# Shaping a nanobody against a DUF433 protein

The binding site on this bacterial DUF433 domain-containing protein mixes nonpolar side chains with acidic and basic ones across helices and loops. A binder must cover the nonpolar surface without stripping water from charges that it cannot pair.

All structures and binding effects here come from prediction, not from experiment.

Target sequence: MGATTVKHIKHPYVSFSPKISRGAPVITGTRVRVTDVAIEYDRLGFSPDQIVEAHPHLTLEAVHDALSYYYENRVSLDQKIRKEKDFIKKLSSKSTSFLKKALG

Starting nanobody (VHH): EVQLVESGGGVVQPGGSLRLSCAASGFTLEFGILYWYRQAAGIERELIASILSDGRASYVDSVKGRFTISRDNSENTMYLQMNSLRAEDTGLYYCATYFVDDDGYHLVWGQGTLVTVSS

Modelled complex:
Amino acid sequence: MGATTVKHIKHPYVSFSPKISRGAPVITGTRVRVTDVAIEYDRLGFSPDQIVEAHPHLTLEAVHDALSYYYENRVSLDQKIRKEKDFIKKLSSKSTSFLKKALG
Amino acid sequence: EVQLVESGGGVVQPGGSLRLSCAASGFTLEFGILYWYRQAAGIERELIASILSDGRASYVDSVKGRFTISRDNSENTMYLQMNSLRAEDTGLYYCATYFVDDDGYHLVWGQGTLVTVSS
């Protein structure tokens, strides 16, 4: 066994496609990003059962695999979550003036 | 200051329709995932529909084909169109979403609107 042939546990429910979210990791066969699952679970406090109900074609196995992948890659994925948060916050502050006018 | 307010609940006969509204104030719905839940007597609150920011909607099997979740960003409001109502649809209906600030992601719940399906 060579130095580069260490076998690793794969994430069978996580995949990458250039056509989906610019190649961000998604649950296999869906457009649900691993970071979407991480936000719902870690940030919003949803249970795995609630996440499955909120997204078509998800299973508990897939959700737990996505969370496992998330924690394995947490440094980079948290940066992506933070960048997305900052982007949404910026867009939301621009929309606040419109909301004040529309809502009275 | 930040709140969700449901409306449109009421009493309806089986086979009837209702349209629930969920109006947001103090933040925009545009970028969040929007959720509808219901709670029947003696049962835990259950998710029944969700809609992603890109417009993709999901439903539990018991409401699929009968209920439609939607959003109107110009009114800062989301909707649940409920058709072909059945007695088992009776319950308190809640909307939920999240908003984002410097501290992170924050889940927001409405107070609920009552739907009663009875003859």

Numbering runs sequentially along each chain, without an antibody scheme. Each variant is made from, and compared with, the incumbent, the best design so far.

## Variant 1: H106K

H106K in CDR3 leaves the ranking essentially unchanged and is not kept. Histidine and lysine both only graze target L44. Elsewhere, binder Y35 gains contact with target A54, while binder D101 loses its backbone hydrogen bond to target K85.

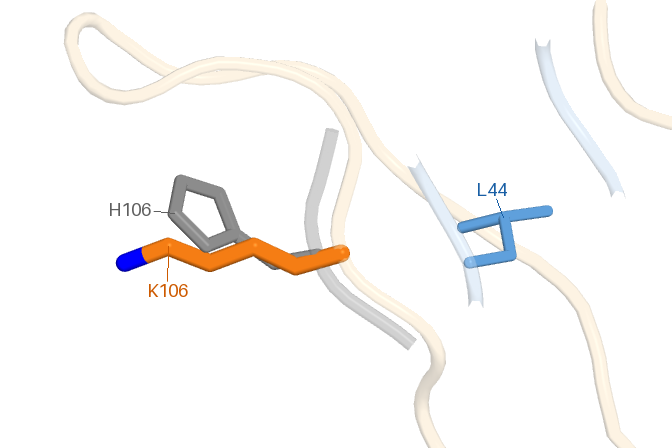
H106K beside target L44, with the old side chain gray, the new one orange and the target blue. Dashes in these pictures mark polar contacts in a single prediction; the text goes by what most predictions agree on, which may be fewer bonds.

## Variant 2: G32L

G32L in CDR1 brings a large predicted gain and becomes the incumbent. Glycine has no lasting contact, whereas leucine rests against target I88. Binder F31, I33 and Y35 also gain contacts with target F87, D36 and A54, respectively. The leucine probably buries nonpolar surface and helps settle the loop.

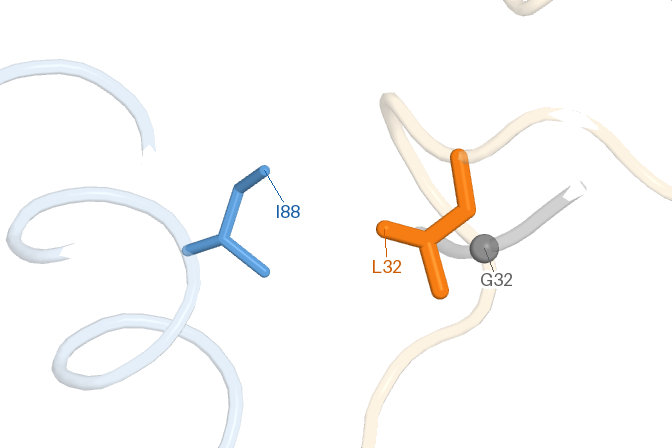
G32L with target I88.

## Variant 3: H106Y

H106Y in CDR3 ranks worse and is dropped. Tyrosine, like histidine, merely brushes target L44, and binder V100 loses contact with target K89. The larger ring may disturb the loop while adding nothing.

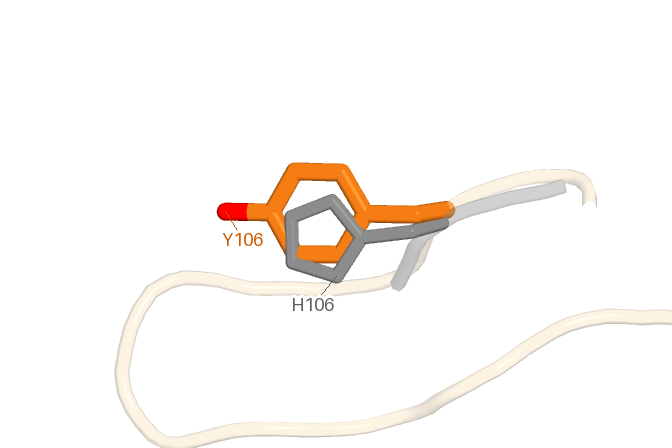
H106Y, with no target residue near enough to draw.

## Variant 4: Y98W

Y98W in CDR3 is computed to be strongly unfavorable. Tyrosine lies against target L44, and tryptophan also reaches target D36 and I39. However, the binder shifts, losing the contact of its R56 with target R31 and the hydrogen bond from its D101 to target K85. The indole seems too bulky to fit without displacing the nanobody.

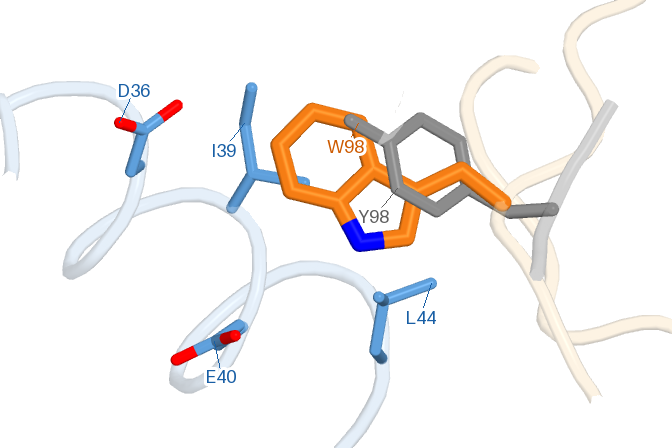
Y98W with target D36, I39, E40 and L44.

## Variant 5: D54E

D54E in CDR2 ranks better and is carried forward. Aspartate forms a salt bridge with target R31, while the longer glutamate packs against that arginine instead. Since a salt bridge disappears, the contacts do not readily explain the gain.

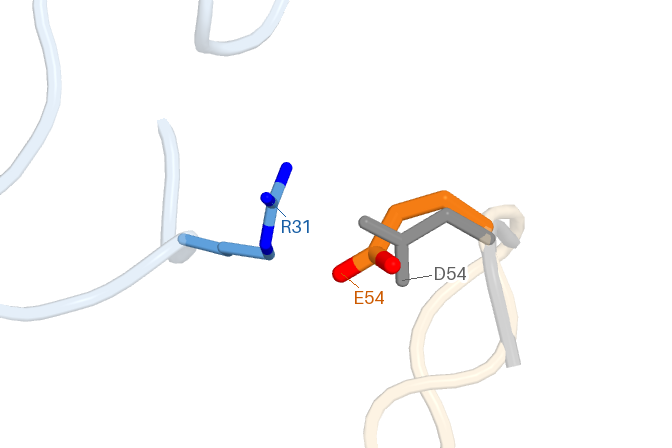
D54E with target R31.

## Variant 6: L107Y

A large predicted loss follows L107Y in CDR3. Leucine sits against target L44 and F46, but the tyrosine variant cannot be placed reliably on the target. In this incumbent, the larger, more polar side chain may be hard to accommodate.

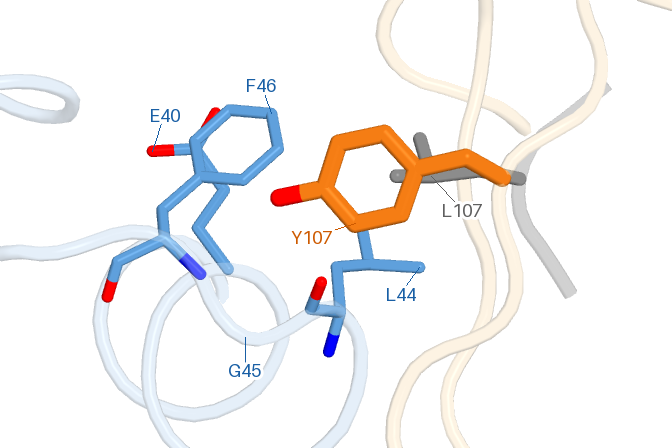
L107Y laid onto the incumbent's pose, with target E40, L44, G45 and F46.

## Variant 7: F31H

F31H in CDR1 is inferior by the score. Phenylalanine covers target F87, I88 and L91, whereas histidine no longer reaches L91. A smaller, more polar ring probably suits this hydrophobic helix face less well.

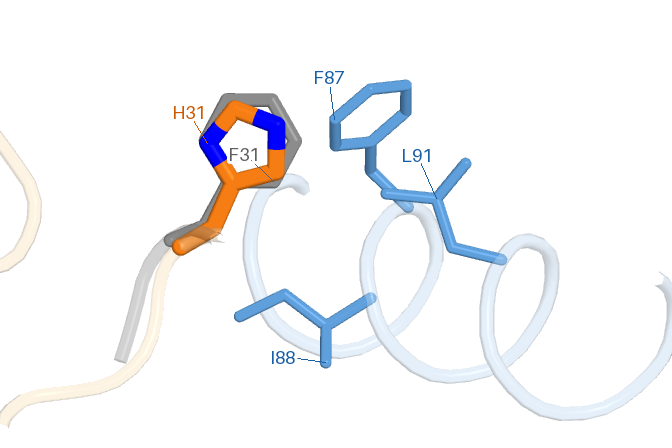
F31H with target F87, I88 and L91.

## Variant 8: T28S and G104Y

Together, T28S in CDR1 and G104Y in CDR3 rank far worse. Serine preserves threonine's contact with target L91 and backbone hydrogen bond to target S92. Glycine skims target K85, while tyrosine finds no steady partner.

Binder D103 gains a salt bridge to target K85, but among other changes, binder V100 leaves target I88 and binder R56 leaves target R31. Replacing a flexible glycine may reshape CDR3, although neither substitution is tested alone.

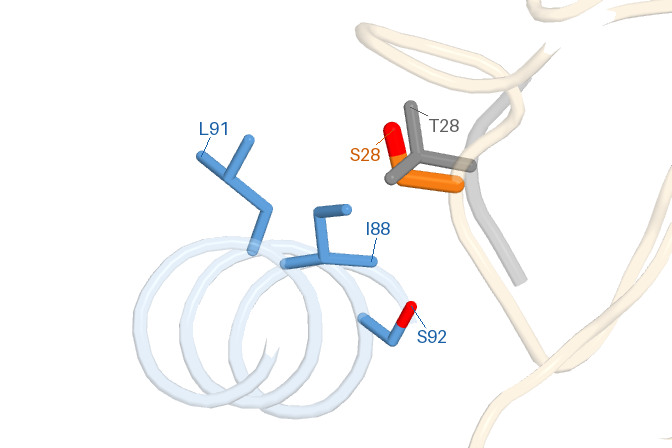
T28S with target I88, L91 and S92.

## Variant 9: D102N and Y105R

The CDR3 pair D102N and Y105R is computed to be highly unfavorable, and no dependable binding geometry emerges. In the incumbent, D102 forms a salt bridge with target K89, and Y105 lies across target I39, R43, I81 and K85. Removing an acid and adding a base near these positive residues may both be costly, as may losing the ring.

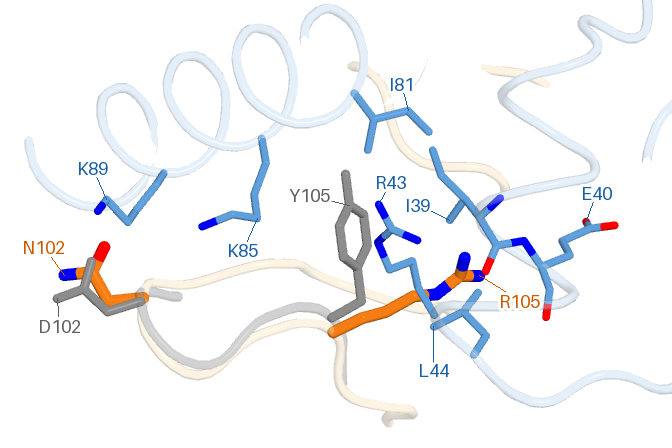
Y105R and D102N laid onto the incumbent's pose, with target residues including I39, R43, I81, K85 and K89.

## Variant 10: Y98H and L107I

Combining Y98H and L107I in CDR3 gives a large predicted loss and leaves the binder's placement uncertain. Both original residues touch target L44, and the leucine also meets target F46. A smaller ring and altered branching could loosen this packing, but their effects cannot be separated.

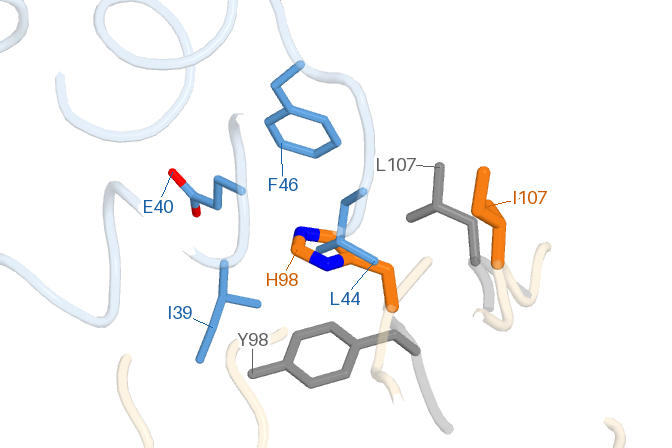
L107I and Y98H laid onto the incumbent's pose, with target I39, E40, L44 and F46.

## Variant 11: S50K and Y98R

With S50K in CDR2 and Y98R in CDR3, the design is far inferior by the score. Serine donates a hydrogen bond to the backbone of target A54, and tyrosine contacts target L44. Long cationic replacements may be costly to bury here, though there is no trustworthy model of this complex to show it.

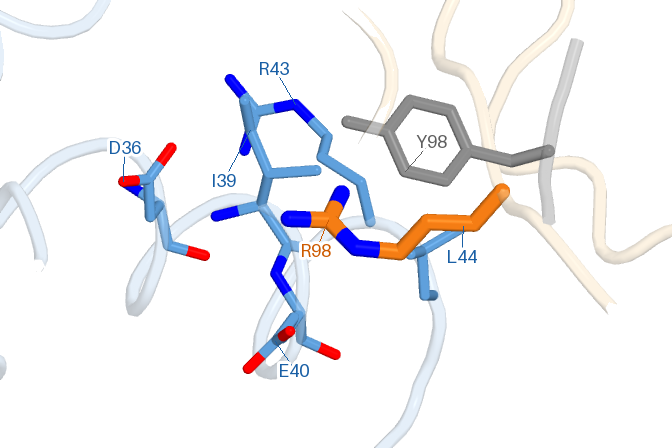
Y98R laid onto the incumbent's pose, with target D36, I39, E40, R43 and L44.

## Variant 12: V100E

V100E in CDR3 ranks far worse, with no reliable placement. Valine nestles against target K85, I88 and K89. Lysines might seem to invite an acid, but their stems are hydrocarbon, and together with the isoleucine they probably form a nonpolar seat that a carboxylate fits poorly.

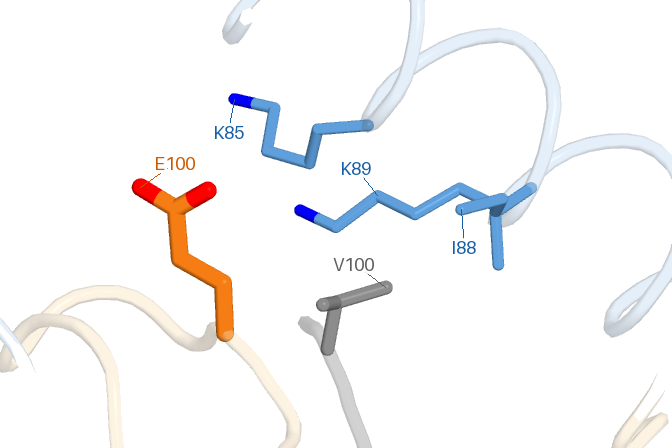
V100E with target K85, I88 and K89.

## Variant 13: Y35R and R56Y

Y35R in CDR1 with R56Y in CDR2 yields a predicted gain, and both enter the incumbent. Binder Y35 hydrogen-bonds to target E40 and packs against it, F46 and A54. Arginine instead forms a salt bridge with target E40 and hydrogen bonds to target H55 and the A54 backbone, to which binder S50 loses its own bond.

At binder position 56, tyrosine keeps the packing against target R31 while removing a positive charge beside it. Better charge matching plausibly outweighs the contacts lost elsewhere, but neither substitution can be credited alone.

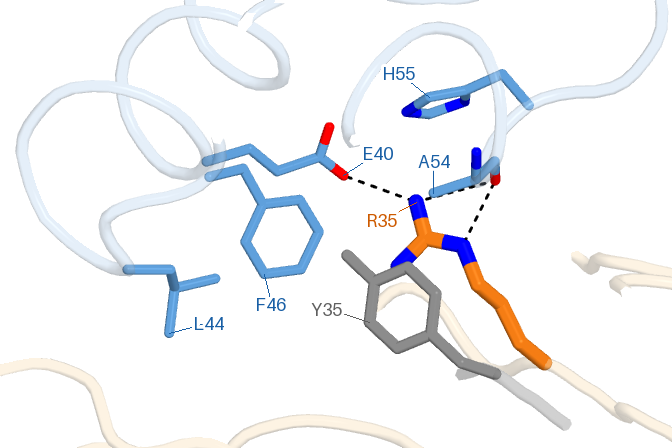
Y35R with target E40, L44, F46, A54 and H55.

## Variant 14: F31W and S50N

F31W in CDR1 with S50N in CDR2 ranks about level, so the incumbent stays. Tryptophan keeps target F87 and I88 but trades L91 for packing and a hydrogen bond with target E84. Where serine only grazes target P56, asparagine hydrogen-bonds to target H55 and the A54 backbone. The new bonds may merely repay the cost of displacing water, or the substitutions may offset each other.

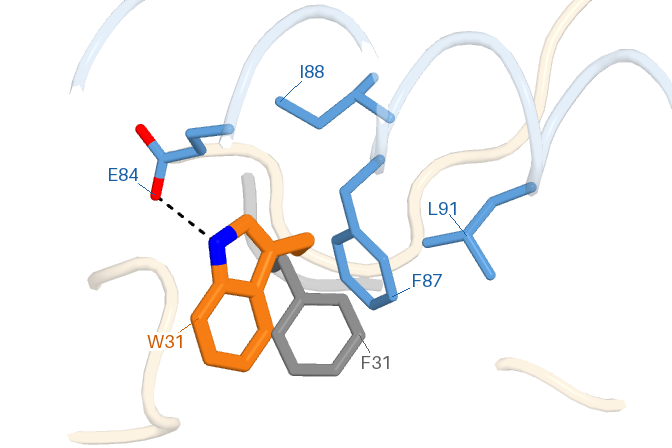
F31W with target E84, F87, I88 and L91.

## Variant 15: S58W

S58W in CDR2 is computed to be unfavorable. Tryptophan retains serine's contact with target P56 and adds target H57, but binder framework residue L47 loses target H55. The extra bulk may disrupt neighboring packing on this target loop.

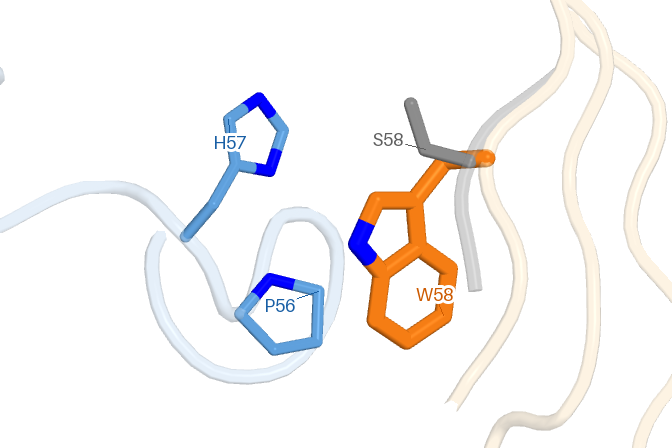
S58W with target P56 and H57.

## Variant 16: L107Y

On the present incumbent, L107Y in CDR3 is roughly neutral by the score and is not adopted. Tyrosine contacts target L44 and F46, as leucine does. Only Y35R and R56Y distinguish this design from variant 6, so tolerance appears to depend on context. Perhaps removing binder Y35 from target F46 leaves room for another ring.

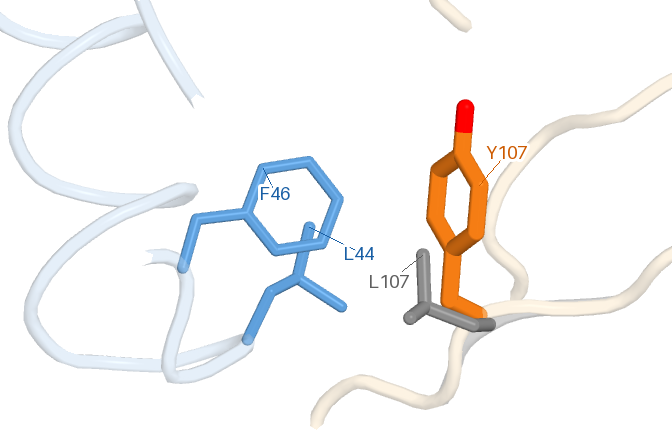
L107Y with target L44 and F46.

## The resulting design

The best design is variant 13, which carries G32L, Y35R, D54E and R56Y. It ranks far better than the start, and its interface is predicted with confidence.

Final sequence: EVQLVESGGGVVQPGGSLRLSCAASGFTLEFLILRWYRQAAGIERELIASILSEGYASYVDSVKGRFTISRDNSENTMYLQMNSLRAEDTGLYYCATYFVDDDGYHLVWGQGTLVTVSS

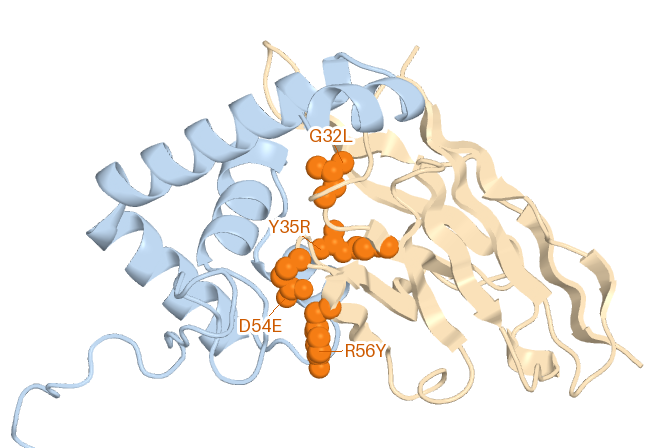
The final complex, with the target pale blue, the binder pale orange and side chains that differ from the start as orange spheres.

## What this target wants from a binder

The predictions favor nonpolar side chains around target I88, supplied by binder F31, L32 and V100. Binder Y98, Y105 and L107 cover another patch around target L44. Tyrosine fares best among the residues tried at 98, while leucine is the more dependable choice at 107.

Around these patches, the favored design matches charges. Binder R35 pairs with target E40, binder D102 pairs with target K89, and a neutral Y56 lies against target R31. At binder position 54, glutamate is preferred to aspartate for reasons that remain unclear.

On the binder, the predictions argue against tryptophan at 58 or 98, histidine at 31, glutamate at 100 and tyrosine at 106. Paired substitutions give less specific warnings against positive charge at 50, 98 or 105 and against replacing G104. Added bulk appears to help when it reaches uncovered nonpolar surface without displacing its neighbors.